# Fitting a Minibinder to a GNAT Acetyltransferase

A phenylalanine on one of the target's helices marked this binding site, lying where the first and fourth helices of a 71-residue minibinder both met the surface. The target was a GNAT family acetyltransferase from Mammaliicoccus. All structures described here were modeled, and every effect on binding was predicted rather than measured.

Target sequence: MKEIIREIRINDVENFNHLLDSVINQSEYLLFNPGEHQFSIQHQTSFLEEMITTSNSTIIVAELNDTLIGYVTIQGGKTKRNKHAAKIAMGLLPSFRNKGIGYKLLQETEAWAIRRQLHRLELTVVTENEPAYRLYEKFGFKIEGKKDETLYFNDKYYDEFMMAKIL

Starting binder sequence: SVLEMTDKILNTGNDQAMLDILERYLKKGDIEFVKKILKEEFGLDGVSEDDAEMIVGFFALMETPKFVNNS

Backbone model:
């Protein structure tokens, strides 16, 4: 079976909320209770409408069998001084990792960004997340810096890489 | 709008505050803590409960992937 990589649509809102719940509940670092929080369809629809009608912002999704299994959020700057750059975040459901889908998500993200005249994509990732930052490096992101102990969670400090790709 | 608020949050760059909001809200439903931190750390005063919940969802999308294999 083969996934479809595409831009999110308004009628994806229920599937996107389901994906969001799955991402939250599968994060071993955040330890959230499964299904305890329900995100409003109405409010999510409004957010998605605003996001995708913004010229330098969107969400790229991976769909398999009418299910969303991964995403990249792309949020571009809102001022003349920063509208050329976008911050991104990418997530995949666990059973779909290590299958090249993350790389395909990044390919569509970059193609979309170039069409929208973005010059720079940037992200952060905790330094011990080796699979993630190695994927970003393979795709051509460069580490621009390291922030030591920027996050504290579950009695542990985490460092972050700041990574970017110039388009 | 929620998008404008998320833009301000991203430009401020306080990832710890985002995680604190996620942890407290998703574990305890503490919307008043969310509003407090949005005001104190991000300068977003008077955020409605509905907007605060959407902002929490946004934080989950941004922060959760930092910790998990997404290759």
């Amino acid at each position: 079976m083969k996934e479809i990589i595409r831009e999110i649509r308004i009628n994806d809102v229920e599937n996107f909320n389901h994906l969001l719940d799955s991402v939250i509940n599968q994060s071993e670092y955040l330890l959230f209770n499964p299904g305890e929080h329900q995100f409003s369809i109405q409010h999510q629809t409004s957010f998605l409408e605003e996001m995708i009608t913004t010229s330098n912002s969107t969400i790229i999704v991976a769909e398999l069998n009418d299910t969303l299994i991964g995403y990249v959020t792309i949020q571009g700057g809102k001022t003349k001084r920063n509208k050329h750059a976008a911050k991104i975040a990418m997530g995949l459901l666990p059973s779909f990792r290590n299958k090249g889908i993350g790389y395909k998500l990044l390919q569509e993200t970059e193609a979309w960004a170039i069409r929208r005249q973005l010059h720079r994509l940037e992200l952060t990732v905790v330094t011990e997340n080796e699979p993630a930052y190695r994927l970003y490096e393979k795709f051509g992101f460069k580490i621009e810096g390291k922030k030591d102990e920027t996050l504290y969670f579950n009695d542990k400090y985490y460092d972050e890489f700041m990574m970017a790709k110039i388009l | 709008s929620v998008l404008e608020m998320t833009d301000k949050i991203l430009n401020t760059g306080n990832d710890q505050a985002m995680l604190d909001i996620l942890e407290r809200y998703l574990k305890k439903g503490d919307i008043e803590f969310v509003k407090k931190i949005l005001k104190e750390e991000f300068g977003l005063d008077g955020v409605s409960e509905d907007d605060a919940e959407m902002i929490v969802g946004f934080f989950a999308l941004m922060e959760t992937p930092k910790f998990v294999n997404n290759s």

In the starting model, that phenylalanine, Phe47, touched the binder's Val2, Met54 and Phe58. Binder helix 2 stretched from target Leu151 and Tyr152 to the loop bearing Phe32 and His37. Helix 4 ran past target Phe16 and Leu20 toward the strands, and the binder's tail ended near target Arg97 and Asn98.

## Helix 2 and the tail

The first mutant carried Q16D. Gln16, in binder helix 2, had rested against target Leu151 and Tyr152 and formed a hydrogen bond with the Tyr152 backbone. Predicted affinity decreased relative to the starting design. Asp16 only grazed those residues and the hydrogen bond was gone, probably because aspartate is shorter than glutamine and has no side-chain donor.

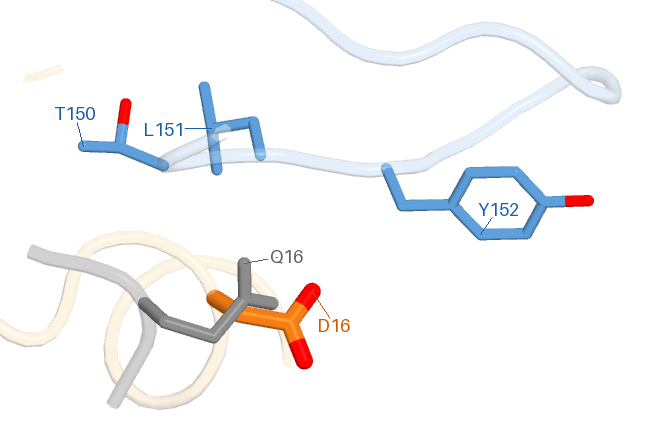
Q16D beside target Thr150, Leu151 and Tyr152, with the old side chain in gray, the new one in orange and target residues in blue. Throughout, dashed lines are the polar contacts of just the one model drawn; a bond that most other predictions lack is treated as absent in the text.

The next mutant combined Q16N with two tail mutations, V68S and N70S. Besides the Gln16 contacts, these involved Val68, which lay against target Arg97 and bonded through its backbone to Asn129, and Asn70, which hydrogen-bonded to target Tyr136 and the Met90 backbone. By the model, this mutant was far less likely to bind than the starting design, and it could not be placed reliably. Shorter side chains may have fallen out of reach of their partners, but no single mutation could be blamed.

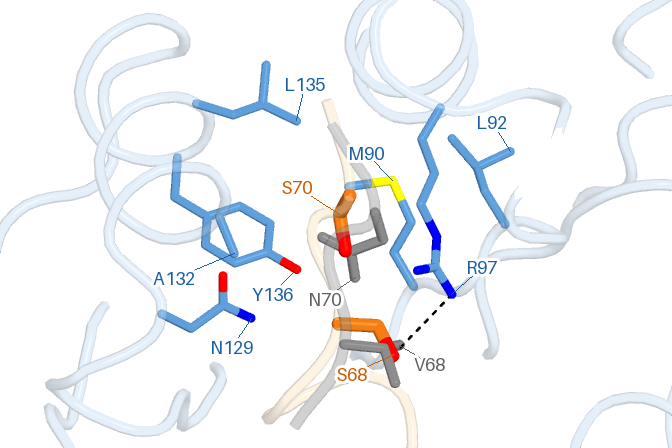
N70S and V68S among target residues including Met90, Arg97, Asn129 and Tyr136.

## Helix 1 and the far end of helix 4

L3D replaced a leucine in binder helix 1 that had nestled against target Glu50 and Met51. Computed binding went down sharply, and no dependable arrangement of the complex emerged. A likely reason was that aspartate removed nonpolar surface from Met51 while bringing a negative charge close to Glu50.

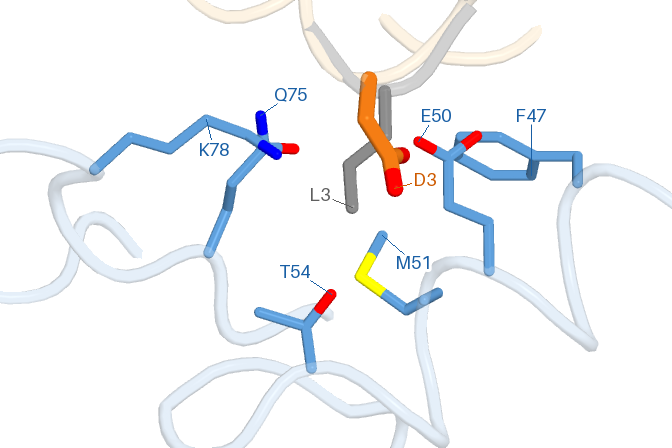
L3D laid onto the earlier design's pose, near target Phe47, Glu50, Met51 and Lys78.

L10P, L19V and M62R were tested together. Binder Leu10 had touched target Gln75 and Lys87, Leu19 had met target Leu151, and Met62 had rested on target Ala89. The mutant greatly underperformed the starting design in silico, and its position on the target was uncertain. Proline could have disrupted helix 1, valine offered less reach, and arginine may have been too large and charged for the space over Ala89. These possibilities were not separated.

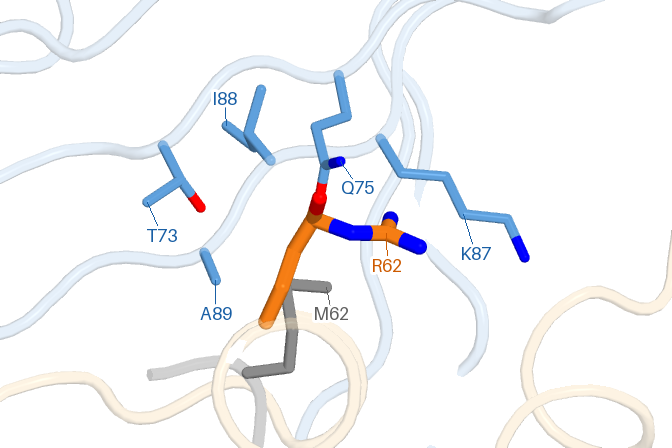
M62R beside target Thr73, Gln75, Lys87, Ile88 and Ala89.

K66Y changed a residue near the end of binder helix 4. Lys66 had lain along target Thr124 and Val125, hydrogen-bonded to Thr124 and formed a salt bridge with Glu160, while its backbone bonded to Val126 and Asn129. Predicted affinity fell steeply, leaving no trustworthy bound structure. Tyrosine could not supply the positive charge, and its rigid ring probably fitted poorly where a slender, flexible chain had been.

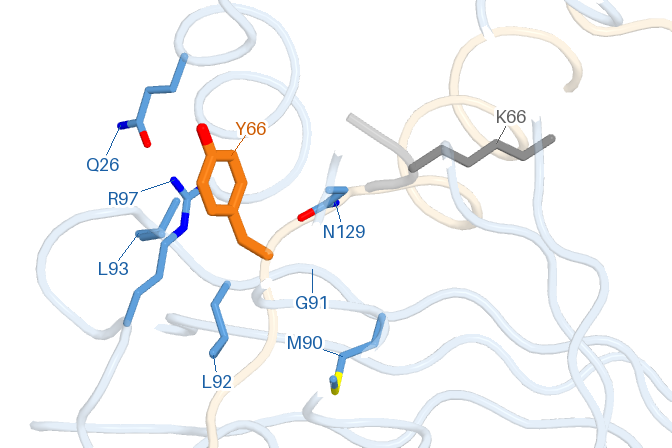
K66Y superimposed on the earlier design's pose, with target Met90, Gly91, Leu92, Arg97 and Asn129 among the residues drawn.

Another mutant joined L3W, A60M and S71N. Binder Leu3 had contacted target Glu50 and Met51, Ala60 had touched target Ile24, and Ser71 had bonded to target Asn98 while leaning on Leu135. This combination was inferior to the starting design by the score. Trp3 spread onto target Phe47, Thr54, Ser57, Gln75 and Lys78, and Met60 added target Leu20 and Phe39. Asn71 made a backbone bond to target Asn98 and traded Leu135 for Pro131. The broader contacts did not explain the decline, and the starting sequence remained the best design so far.

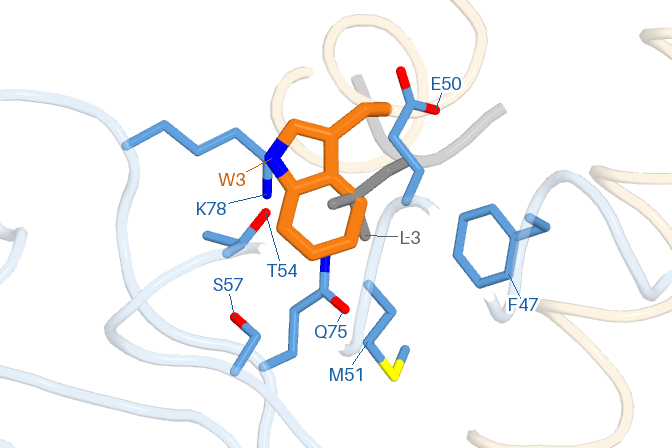
L3W among target residues including Phe47, Glu50, Met51, Thr54 and Lys78.

## Around target Phe47 and Phe39

F58W enlarged a ring in binder helix 4 that had sat against target Phe47 and Gln75. Computed binding went up, and this mutant became the best design so far. Trp58 kept the Phe47 contact, reached target Met51 and Thr73, and hydrogen-bonded to Gln75. Elsewhere, binder Glu53 settled against target Phe39. The indole, a broad ring with a hydrogen-bond donor, plausibly suited this partly polar patch in the binder as it then stood.

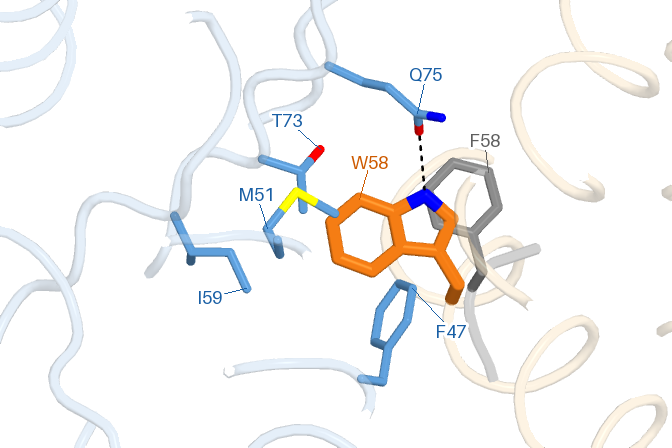
F58W beside target Phe47, Met51, Ile59, Thr73 and Gln75.

With Trp58 carried forward, M54Y altered the residue one turn earlier, where methionine had fitted against target His43, Gln44 and Phe47. The model rated the mutant much less likely to bind. Tyr54 retained His43 and Phe47 but lost Gln44. Binder Asp50 also lost its hydrogen bond to His43, and binder Tyr25 and Thr64 parted from target His37 and Val23, respectively. Such scattered losses suggested that the stiff ring had shifted the binder.

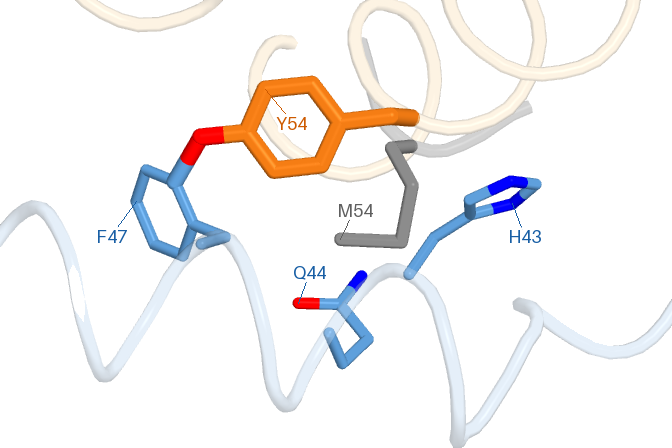
M54Y next to target His43, Gln44 and Phe47.

In binder helix 2, L26M exchanged a leucine that had touched target Ile24, Phe32 and His37. Predicted affinity was essentially unchanged, and the mutation was not kept. Met26 held on to Ile24 and met target Phe39 in place of the other partners, apparently an even trade between similar hydrophobic side chains.

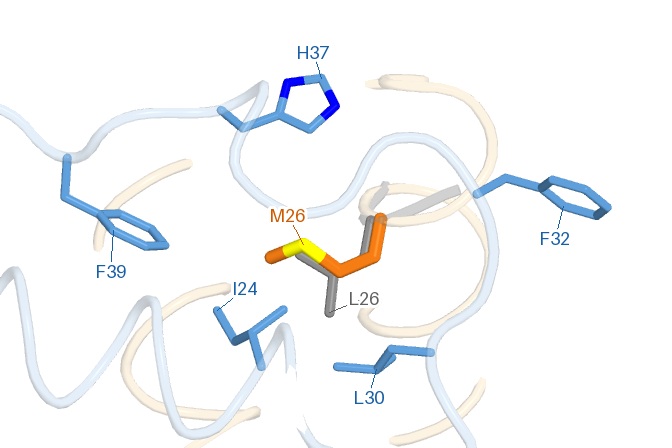
L26M near target Ile24, Phe32, His37 and Phe39.

G57F added a ring to binder helix 4, where glycine had scarcely reached target Leu20 and Phe39. In silico, the mutant performed about as well as the best design so far, which was retained. Phe57 contacted target Phe16, Leu20, Phe39, Gln44 and Phe47, and helix 1 gained backbone hydrogen bonds to target Glu50. However, binder Glu53, Met54 and Ala60 lost their respective contacts with target Phe39, Gln44 and Ile24, which may have offset the gain.

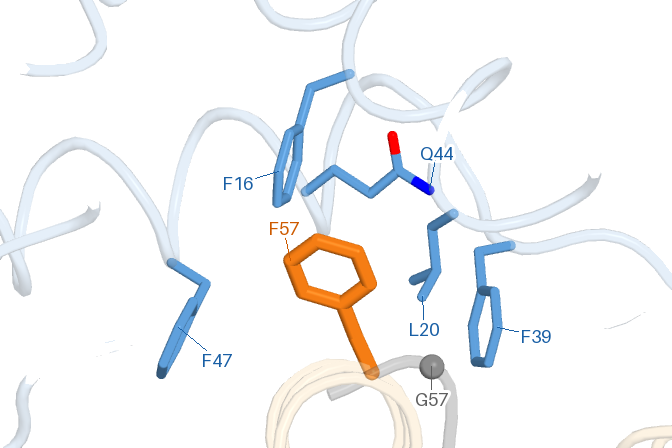
G57F among target Phe16, Leu20, Phe39, Gln44 and Phe47.

## The two ends of helix 2

K28E reversed the charge of binder Lys28, which had made no lasting contact with the target. Computed binding stayed about level, and lysine was retained. Glu28 likewise found no steady partner, which probably explained the tolerance, although some contacts elsewhere came and went.

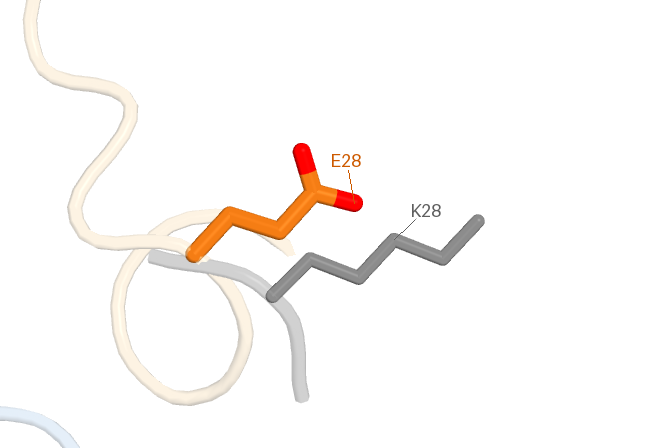
K28E, with no target residue close enough to be drawn.

Q16V returned to the binder glutamine that lay against target Leu151 and bonded to the Tyr152 backbone. The mutant was far inferior to the best design so far by the score. Val16 lost both partners and merely brushed target Thr150. Together with Q16D, this suggested that the position needed glutamine's length and amide group, for which neither a short acid nor a branched hydrocarbon could substitute.

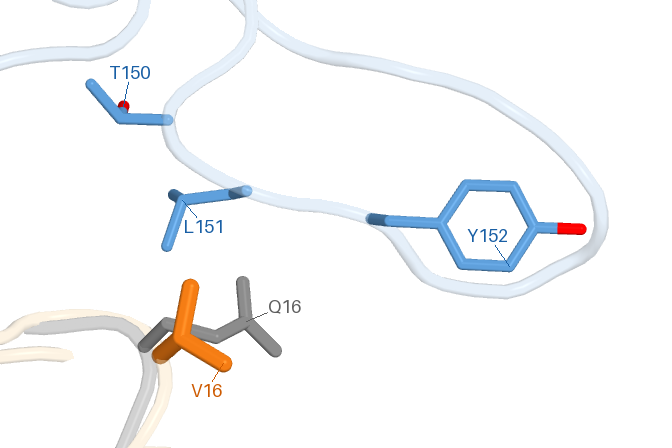
Q16V beside target Thr150, Leu151 and Tyr152.

Next door, D15V removed a binder aspartate that had sat close to the similarly charged target Glu160. Predicted affinity decreased greatly. Val15 touched target Leu151, but binder Gln16 no longer lay against Leu151 and Tyr152, and binder Leu19 left target Phe153. Any relief from charge repulsion seemed to be outweighed by the disturbance to these neighbors.

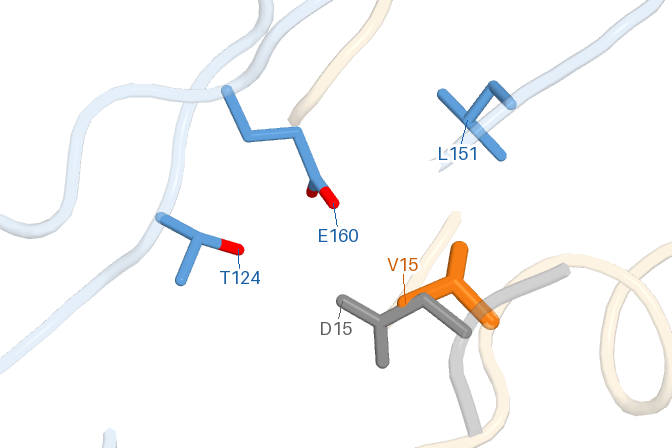
D15V near target Thr124, Leu151 and Glu160.

## Helix 4 and its helix 2 neighbors

Y25K, E53R and A60W were introduced together, at binder positions that had touched target His37, Phe39 and Ile24, respectively. The mutant underperformed the best design so far by a wide margin in silico. Neither Lys25 nor Trp60 held a steady contact, Arg53 only skimmed target Glu36, and binder Leu26 lost Ile24. Tryptophan may have been too bulky for the alanine's place, although the charge changes could also have contributed.

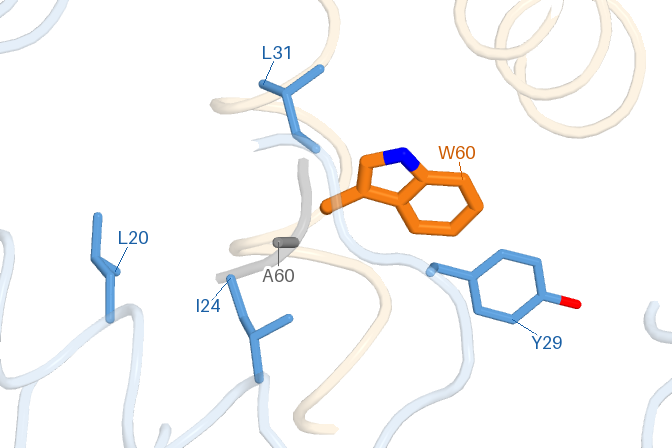
A60W with target Leu20, Ile24, Tyr29 and Leu31.

A different combination brought together I21A, E53Y and G57F. Binder Ile21 had no regular target partner, Glu53 had leaned on target Phe39, and Gly57 had lain at the fringe of target Leu20 and Phe39. By the model, this mutant was more likely to bind, and it became the best design so far, with Trp58 still present.

Tyr53 rested against target His43, while Phe57 again filled the space among target Phe16, Leu20, Phe39, Gln44 and Phe47. Binder Asp7 gained a hydrogen bond to the target Lys78 backbone, although Gln16 lost its packing against target Tyr152. Because G57F alone had made little difference, the gain presumably required I21A, E53Y or both, with or without help from the ring at position 57.

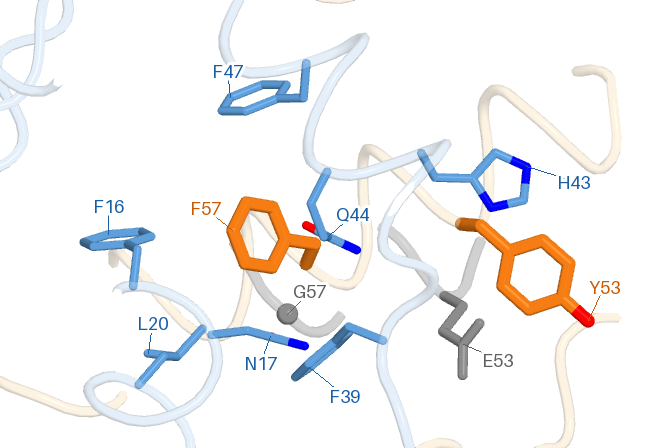
G57F and E53Y among target residues including Phe16, Leu20, Phe39, His43 and Phe47.

On this new background, E49D shortened an acidic side chain in binder helix 4 that had no persistent target contact. Predicted affinity hardly moved, so glutamate stayed. Asp49 also remained unengaged, as might be expected of a conservative change away from the interface. New backbone bonds from binder Lys28 and Gly29 to target His37 brought no evident benefit.

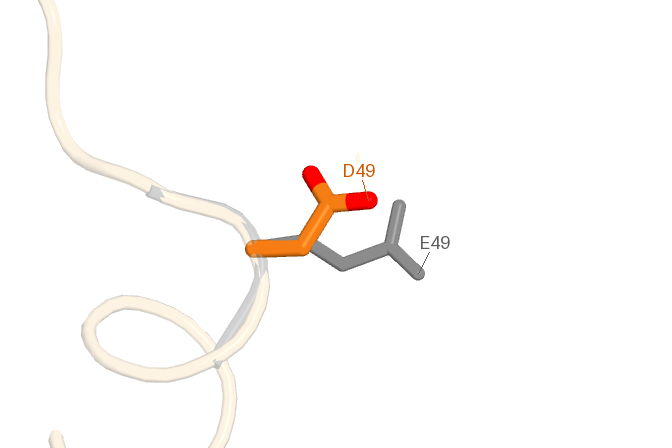
E49D, with no target residue near enough to appear.

W58F restored the original residue at binder position 58, where tryptophan now touched target Phe47 and Gln75 and hydrogen-bonded to the latter. Computed binding went up, and the mutation was kept. Phe58 held the same partners without that hydrogen bond. Elsewhere, binder Asn11 bonded to target Lys87, Gln16 regained its packing against target Tyr152, and Val56 met target Phe39.

The preferred ring thus appeared to depend on its surroundings. Tryptophan had helped when position 57 was glycine, but in the later background it no longer reached target Met51 or Thr73. With Tyr53 and Phe57 nearby, the smaller ring may have let the binder seat more comfortably.

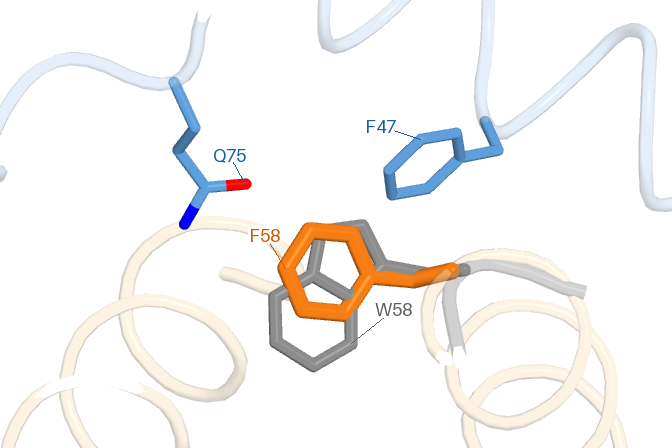
W58F beside target Phe47 and Gln75.

## The whole interface

This last mutant was the best design overall, differing from the start by I21A, E53Y and G57F. It far outperformed the starting design in silico, and its interface was predicted with confidence.

Final binder sequence: SVLEMTDKILNTGNDQAMLDALERYLKKGDIEFVKKILKEEFGLDGVSEDDAYMIVFFFALMETPKFVNNS

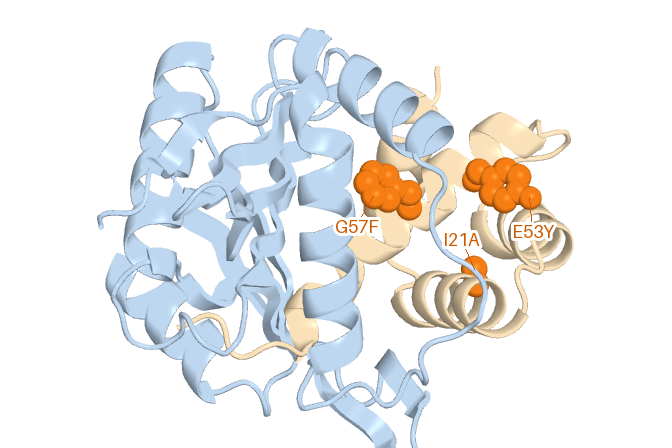
The whole final complex, with the target in pale blue, the binder in pale orange and side chains that differ from the start as orange spheres.

The predictions favored a hydrophobic face on binder helix 4, with flexible Met54, aromatic Phe57 and Phe58, and Leu61 gathered around target Phe47, and Tyr53 against target His43. The rings at positions 53 and 57 were supported only as a set with Ala21, and in that setting phenylalanine was preferred to tryptophan at position 58. Around this face, the models favored nonpolar Leu3 near target Met51, the long amide of Gln16 at the target Tyr152 backbone, Asp15 beside that glutamine, and positively charged Lys66 reaching target Glu160. Tail residue Asn70 kept its hydrogen bonds to target Met90 and Tyr136, though it was never tested alone.

The predictions argued against aspartate at binder position 3, valine at 15, shorter side chains at 16, and tyrosine at 54 or 66. Proline at 10, bulky residues at 60 and arginine at 62 were suspect, but appeared only in combinations. Methionine at 26 and the mutations at 28 and 49 made little difference. Overall, the models favored side chains that fitted alongside their neighbors, and added contact alone did not reliably raise predicted affinity.